# Shaping a minibinder for an inhibitor of MCP methylation-like protein

The target, an inhibitor of MCP methylation-like protein from Magnetococcales: MMAERFLEALREAVQEIAETMLFTEVACGSWRQGGSPLAVAYSAVLGYSGNLRGSFALSAGEAGAMVLASALLGEERSQMDDEMEDAFCEMANMMAGGMQSRMESLLGPVKLSTPMVIQGAGHKVRSEKHYACISQDFSIAAQPFCVHIFYDIESLKSL

The starting binder, 88 residues long: SNRSLKIYKKIKERFEKKYGKKYKNLDKNSPEYKEFEKKLKFIEDSMKKRVKEFKKYEEDEDNLEEIEPFVVETKKGIFRLILFIYKN

Modelled complex:
Amino acid sequence: MMAERFLEALREAVQEIAETMLFTEVACGSWRQGGSPLAVAYSAVLGYSGNLRGSFALSAGEAGAMVLASALLGEERSQMDDEMEDAFCEMANMMAGGMQSRMESLLGPVKLSTPMVIQGAGHKVRSEKHYACISQDFSIAAQPFCVHIFYDIESLKSL
Amino acid sequence: SNRSLKIYKKIKERFEKKYGKKYKNLDKNSPEYKEFEKKLKFIEDSMKKRVKEFKKYEEDEDNLEEIEPFVVETKKGIFRLILFIYKN
């Protein structure tokens, strides 16, 4: 099933980042299609285009975003400052890029946008009407975070 | 941006600091040494990819495609997120 291939590529990309760049174990949780949006504090989002069109979102509460950004920078900070937000954004880029590389043989070349950060306690991210959504839960240092993969269903039919 | 490049330099330095001494004394043909090199290459390739993307973005700002895949729901309202991607 295509959803399982997306998730396997994502999980492998996240695991590689955890081993090479975070030095903290990342555990996989459950996943779902049709995604219930969870209220979060930070989301790093980017789009992609090619034979597949869609978007990628890394979403976390404040504690989860801080753990991810701190692990990437190798520094602990008391707040999500600009550098921490940049690190959280780069985390999304690396996860999406790692997934892109693993999916290239199946989907062909895919271009990624630059990521941007959405900040606001209690916000939710959801797809537009014509996109499917796959969501994968993770945890790092007991803090949850989630990745949402939004994709245009019609793009996949041509594959 | 310059901040993204700084992040990768920090990542590479931390990786080498944490594992480099351990692996300096390994046989270069051992599975352990090869795994170390593979991980270091992943970090370096990630950095090179970001440098290429940054240069392309700076050189061709007008060649952008709008992508509109997100809605952000907050207490203050519902916002549509508009993303841009290079066409070529």
């Amino acid at each position: 099933m295509m959803a399982e291939r997306f998730l396997e590529a994502l999980r492998e990309a996240v695991q590689e980042i955890a081993e090479t760049m975070l030095f903290t174990e990342v555990a996989c949780g459950s996943w779902r299609q049709g995604g219930s949006p969870l209220a979060v504090a930070y989301s790093a989002v980017l789009g992609y285009s090619g034979n597949l069109r869609g978007s990628f979102a890394l979403s976390a509460g404040e504690a989860g975003a801080m753990v991810l950004a701190s692990a990437l920078l190798g520094e602990e900070r008391s707040q999500m400052d600009d550098e921490m937000e940049d690190a959280f954004c780069e985390m999304a880029n690396m996860m999406a890029g790692g997934m892109q590389s693993r999916m290239e043989s199946l989907l062909g070349p895919v271009k990624l946008s630059t990521p941007m950060v959405i900040q606001g306690a209690g916000h939710k991210v959801r797809s537009e009407k014509h996109y499917a959504c796959i969501s994968q839960d993770f945890s790092i240092a007991a803090q949850p975070f989630c990745v949402h993969i939004f994709y245009d269903i019609e793009s996949l039919k041509s594959l | 941006s310059n901040r993204s490049l700084k992040i990768y330099k920090k990542i590479k330095e931390r990786f080498e600091k944490k594992y480099g001494k351990k692996y300096k004394n390994l046989d270069k043909n051992s599975p352990e040494y090869k795994e170390f090199e593979k991980k270091l290459k992943f970090i370096e390739d990630s950095m090179k990819k970001r440098v290429k993307e940054f240069k392309k973005y700076e050189e061709d700002e007008d060649n952008l495609e709008e992508i509109e895949p997100f809605v952000v729901e907050t207490k203050k309202g519902i916002f549509r997120l508009i993303l841009f991607i290079y066409k070529n």

The site has a helical face, including target M21, L72 and E90, and a sheet, including target V45, Y48 and R126. The binder's two helices meet the first and its strands meet the second.

Every structure and binding effect here, however plausible, is computed rather than measured. Each round makes swaps in the template, meaning the best binder so far, and is judged against it.

## The helical face and the sheet

Problem 1. What happens to affinity when I11V, Y57F and F84L enter the binder?

Solution. Predicted affinity holds steady, and the template stays. In helix 1, the shorter valine keeps target M21 but lets go of target L72, while binder Y8 also reaches that methionine, perhaps compensating. Binder positions 57 and 84 have little contact with the target before or after.

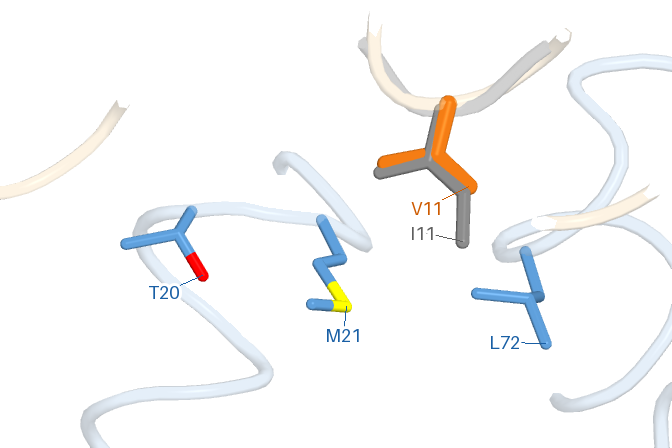
I11V beside target T20, M21 and L72, with the old side chain gray, the new one orange and target residues blue. Only one of the repeated predictions is pictured each time, with dashes for its possible hydrogen bonds; the text counts only contacts that most of the models share.

Problem 2. Are R50E and F70Y likely to reinforce the interaction?

Solution. No, they likely undermine it. The variant cannot be placed reliably, so explanations rest on the old contacts. Binder R50 in helix 2 pairs with target E90, which a glutamate should repel. Binder F70 in strand 2 nestles among target V45, A57, V125 and F150, where a hydroxyl may lack a partner. Either swap could be responsible.

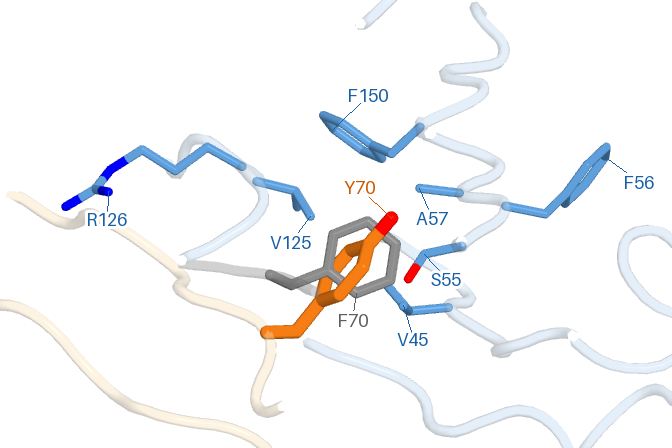
F70Y among target V45, S55, A57, V125 and F150.

Problem 3. How is binding expected to compare after Y19D and I67Q?

Solution. It is likely comparable, though an uncertain binding position leaves this in doubt. Binder Y19 in helix 1 rests against target F23, and binder I67 in strand 1 only grazes the sheet. Aspartate would give up the aromatic contact, yet no clear penalty appears. The template stays.

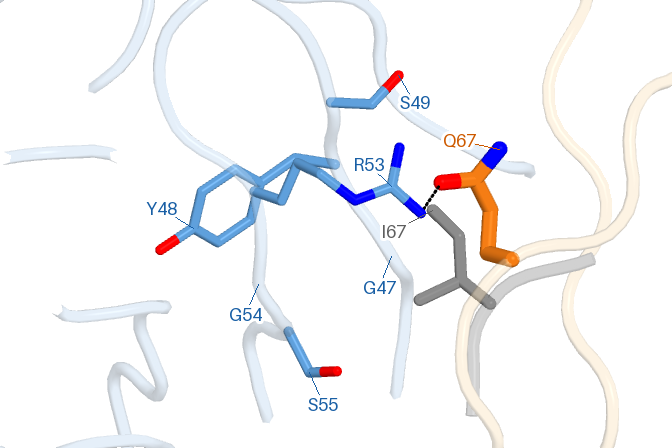
I67Q near target G47, Y48, S49 and R53.

Problem 4. What do F84L and N88E do to affinity?

Solution. Predicted affinity is about the same, so neither is kept. Binder position 84 in strand 4 brushes target S113 with either side chain. The binder's last residue loses its backbone hydrogen bond to target K111, and the glutamate forms no salt bridge in return. Both positions appear peripheral.

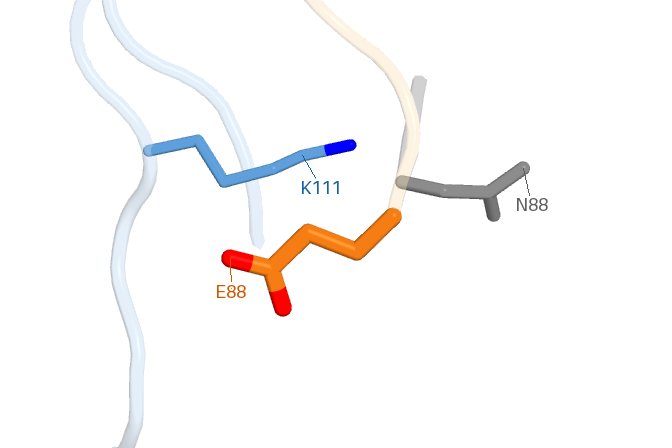
N88E beside target K111.

## Helix 1 and its neighbors

Problem 5. Should K10D, R14W and I67M strengthen the interaction?

Solution. No, they likely weaken it, and the variant's placement is unreliable. Binder K10 bridges target E75 and E83, so aspartate would face its own charge. Binder R14 hydrogen-bonds to the backbone of target A71 and L72, an arrangement that rigid tryptophan would struggle to copy. These seem likelier causes than the swap at lightly engaged position 67.

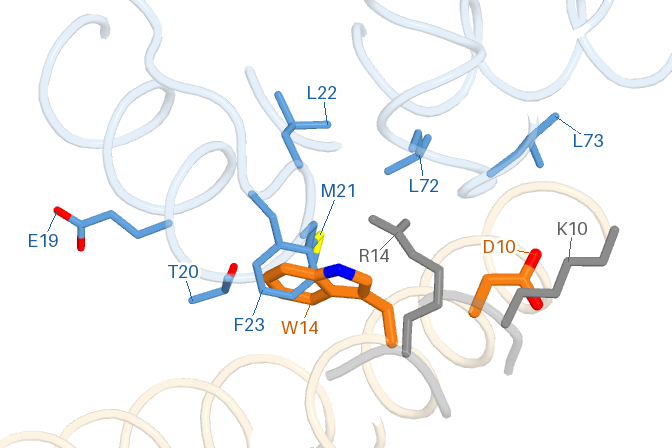
R14W and K10D, laid onto the earlier design's pose, near target M21, F23, L72 and L73.

Problem 6. What binding outcome is expected from R3E, K18Q and I43F?

Solution. Binding is likely impaired, with no dependable model of the complex. The charge reversal would turn binder R3's salt bridge with target D86 into repulsion. Binder K18 leans on target F23, and binder I43 fits against target T20 and M21, where a ring might be crowded. The three effects cannot be separated.

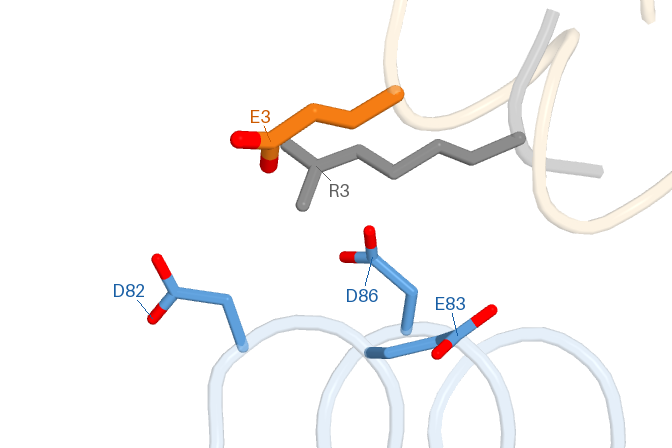
R3E near target D82, E83 and D86.

Problem 7. Which way does affinity go with I11Y and I85M?

Solution. Predicted affinity falls, and the binding position is uncertain. Binder I11 sits against target M21 and L72. Valine was tolerated there, but tyrosine may be too large. Binder I85 in strand 4 lies between target Y48 and L112, and flexible methionine may hold that strand less well than a branched residue.

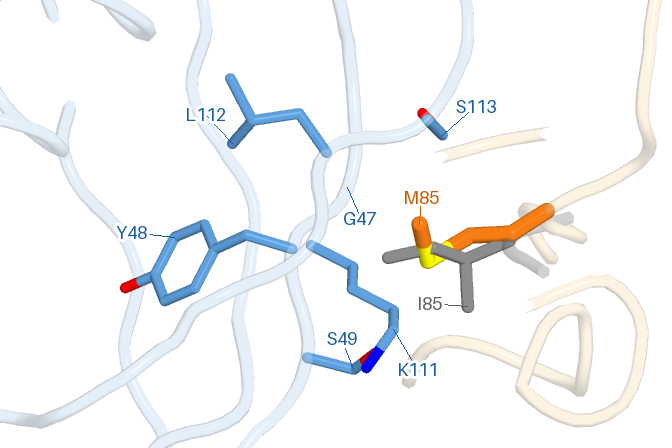
I85M near target Y48, S49, K111, L112 and S113.

Problem 8. Is the interaction likely to be reinforced by I7K, I67W and I85D?

Solution. No, it is likely undermined, and no trustworthy arrangement emerges. Binder I7 covers target L72, L73 and A87, while binder I85 lies against the sheet. Charging either would plausibly cost nonpolar contact and trap a group that prefers water. The role of the bulky tryptophan is unresolved.

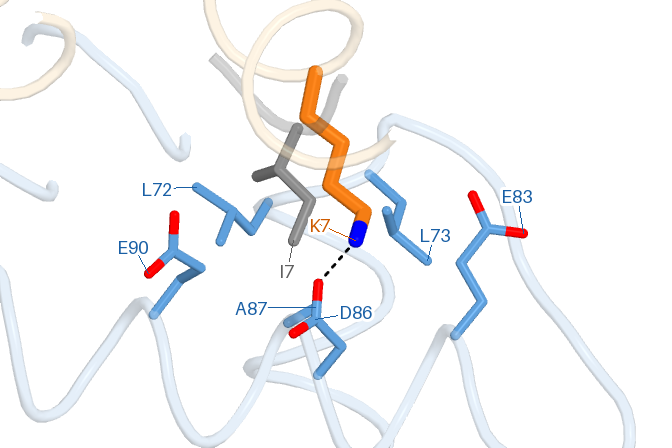
I7K near target L72, L73, D86 and A87.

## The charged rim and the nonpolar patches

Problem 9. Where are E65A and E68R expected to leave binding?

Solution. It is likely impaired, and the variant's position is again doubtful. Alanine removes binder E65's salt bridge from strand 1 to target R53. Binder E68, in the following loop, only skims target E128. Arginine might suit that acid, but it could also be repelled by target R53.

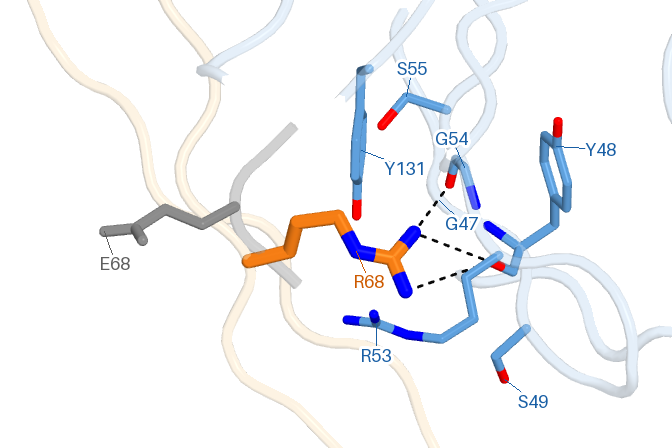
E68R near target Y48, R53, S55 and Y131.

Problem 10. What happens to affinity with K38R and F79K?

Solution. Predicted affinity rises, and this becomes the template. In helix 2, binder K38 has no lasting partner, whereas arginine's broad charged tip bridges target E16 and E19. Position 79 in strand 3 stays clear of the target, so the arginine is the likelier contributor, though it is not tested alone. Binder E65's salt bridge drops out here, suggesting that it is not essential.

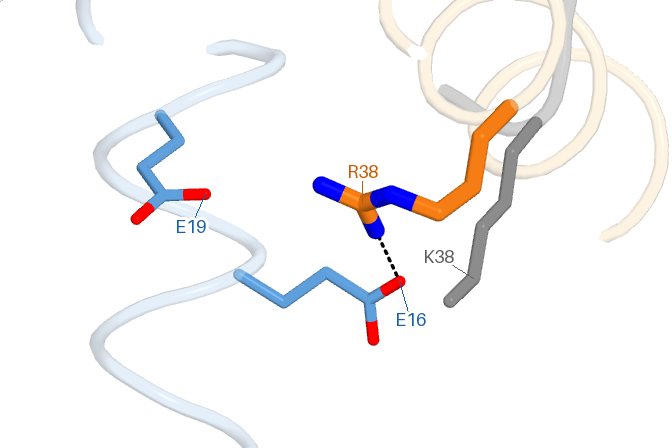
K38R beside target E16 and E19.

Problem 11. Are K39S, E53T and I85S likely to tighten the interaction?

Solution. No, they likely loosen it, and the complex is not modelled reliably. Serine would shorten binder K39's reach to target T20 and remove most of binder I85's nonpolar surface from the sheet. Binder E53 hardly meets target N93, so the two serines are the more obvious suspects.

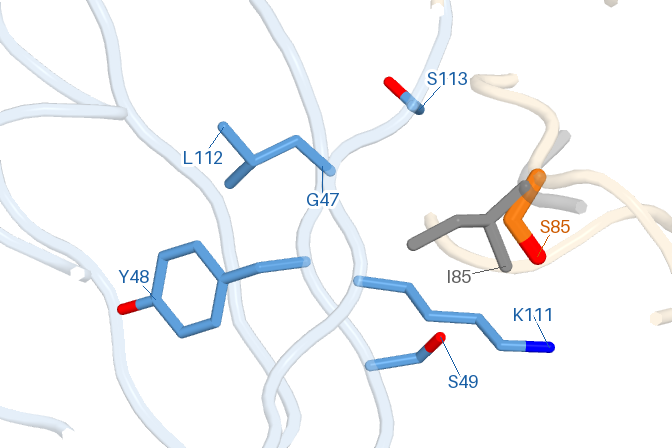
I85S near target G47, Y48, S49 and L112.

Problem 12. How should binding compare after I7N, Y19A and F70K?

Solution. It is likely impaired, with no convincing placement. Asparagine puts a polar group against target L72 and L73, alanine withdraws a ring from target F23, and lysine brings charge to the pocket at target V45 and F150. Since Y19D showed no clear cost, binder positions 7 and 70 may matter more.

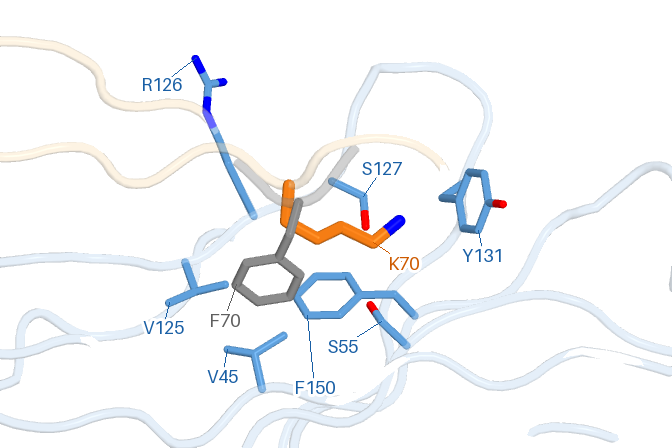
F70K among target V45, S55, V125 and F150.

## The end of helix 2 and the strands

Problem 13. How does affinity respond to Y57H?

Solution. Predicted affinity rises, and the swap joins the template. In the previous template, binder Y57 in helix 2 hydrogen-bonds to the backbone of target L112 and rests on target T114. The smaller histidine only brushes that threonine. This lone swap earns the credit, but the contacts do not explain the gain.

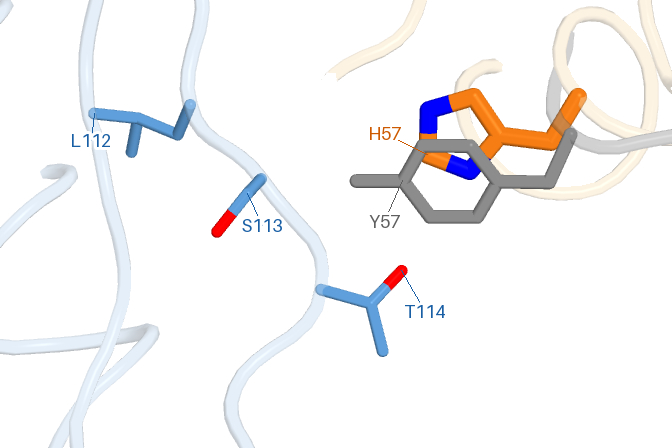
Y57H beside target L112, S113 and T114.

Problem 14. Will V71Y and Y86F likely reinforce the interaction?

Solution. No, they likely undermine it. In strand 2, tyrosine keeps the backbone pairing with target R126 and adds a hydrogen bond to target E128. However, the salt bridges from binder E73 and R80 to those same residues disappear, perhaps displaced by the ring. Binder position 86 grazes target K111 either way.

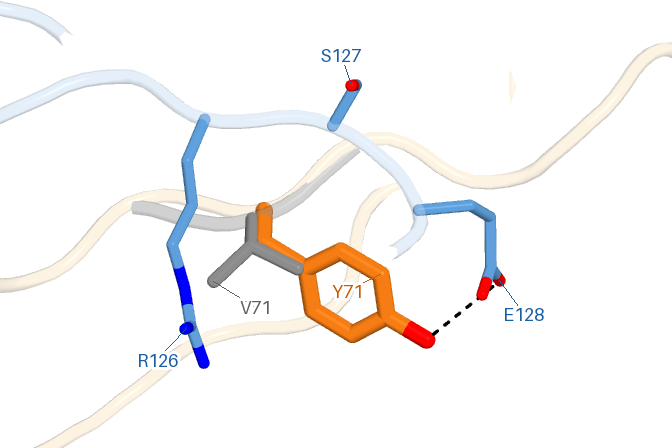
V71Y beside target R126, S127 and E128.

Problem 15. What is the expected outcome of E53Q and H57F?

Solution. Binding is likely improved, and both enter the template. Binder E53 makes only slight contact with target N93, but glutamine, whose amide can donate hydrogen bonds, engages both that residue and the backbone of target S113. Phenylalanine settles against target T114. A phenylalanine here brought no gain in round 1, so its value may depend on its neighbor.

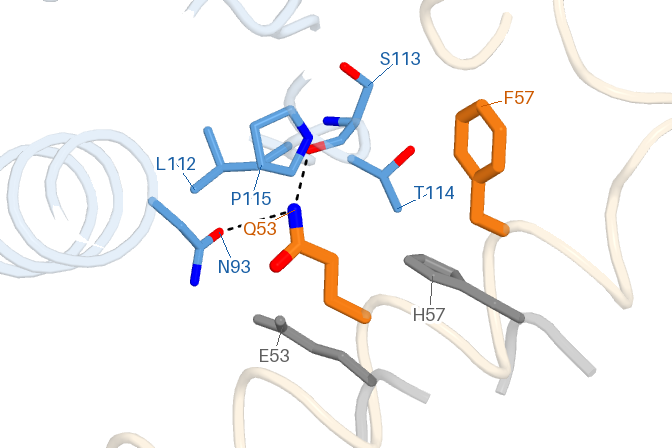
E53Q and H57F near target N93, S113 and T114.

Problem 16. What do S4A, I85V and Y86F do to affinity?

Solution. Predicted affinity rises sharply, and all three are carried forward. Alanine, which favors helices, lies against target E90 where serine hardly reached. Valine keeps target G47, Y48 and S49 but releases target R53, which binder I67 now meets. Phenylalanine retains the backbone hydrogen bond to target S49 and loses contact with target L112. Trimming these side chains may allow a closer fit, but no single swap can be credited.

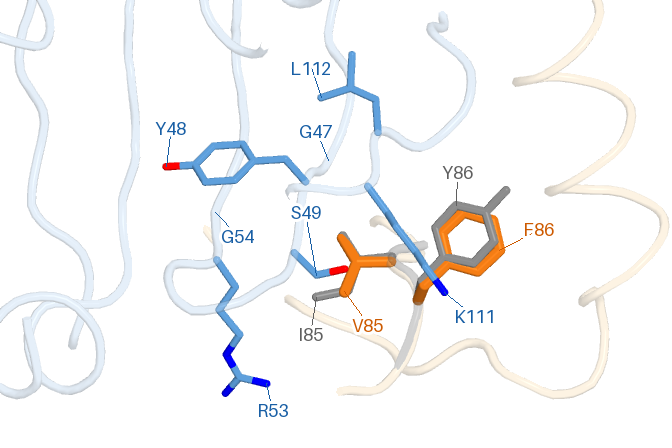
I85V and Y86F near target G47, Y48, S49, R53 and K111.

Problem 17. Is E68Q likely to strengthen the interaction?

Solution. No, it likely leaves it as is, and the template stays. Glutamine removes the like-charge pairing between the binder's loop and target E128, but only skims that residue and target Y131. Binder I67 also loses target R53. The repulsion may be mild, or its relief may be offset.

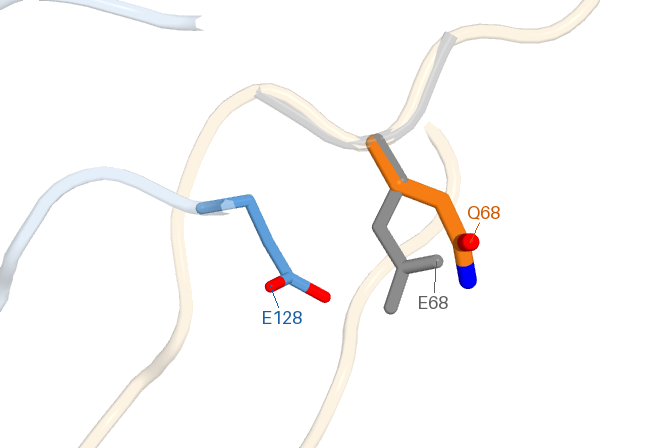
E68Q beside target E128.

Problem 18. How is binding expected to fare with K56Y and V71Y?

Solution. It is likely much impaired, so both are dropped. Binder position 56 in helix 2 has no lasting contact either way. Tyrosine 71 again hydrogen-bonds to target E128, and this time the nearby salt bridges survive, while contacts shift along both helices. V71Y accompanies two setbacks and may disturb how the binder sits, but the contacts do not explain a drop this large.

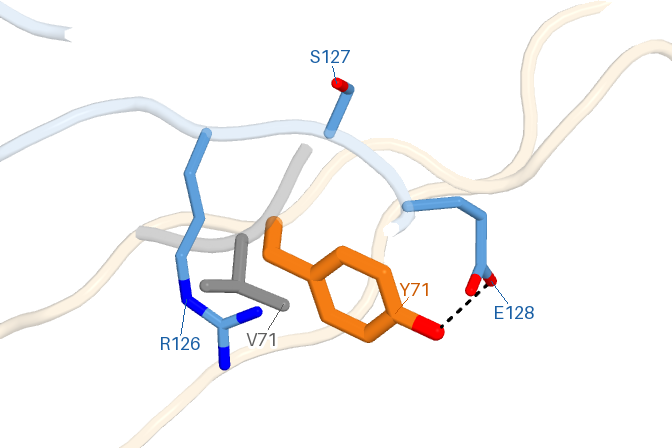
V71Y near target R126, S127 and E128.

## The whole interface

The best design comes from round 16 and carries S4A, K38R, E53Q, Y57F, F79K, I85V and Y86F. Its interface is modelled with confidence, and its predicted binding is far better than at the start.

Its sequence: SNRALKIYKKIKERFEKKYGKKYKNLDKNSPEYKEFERKLKFIEDSMKKRVKQFKKFEEDEDNLEEIEPFVVETKKGIKRLILFVFKN

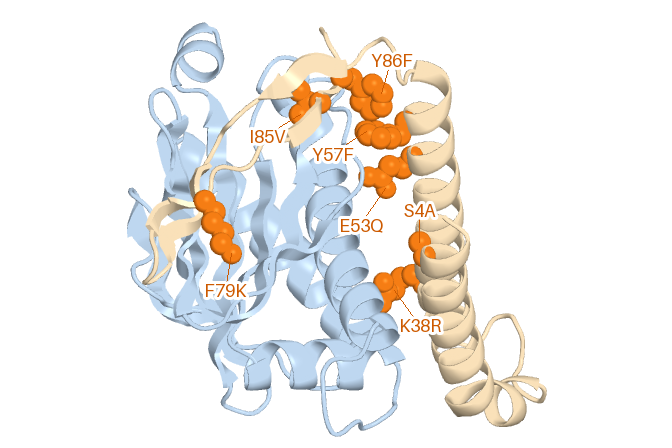
The final complex, with the target pale blue, the binder pale orange and side chains that differ from the start as orange spheres.

Most swaps come in groups, so these preferences are inferences. The predictions favor compact nonpolar residues at binder positions 7 and 11, against target M21, L72 and L73, and phenylalanine at 70, in the pocket at target V45 and F150. Valine suits binder position 85, beside target Y48, and position 71, where the binder's strand pairs with target R126.

Around those anchors, they favor positive residues at binder positions 3, 10, 38 and 50, facing the acids of the target's helices, and arginine at 14 for hydrogen bonds to the target's backbone. Glutamine at binder position 53 reaches target N93 and S113, while alanine at 4 and phenylalanine at 57 and 86 complete the best combination.

The predictions argue against acids facing the target's acidic helices, polar or charged groups at binder positions 7, 70 and 85, and tyrosine at 11 or 71.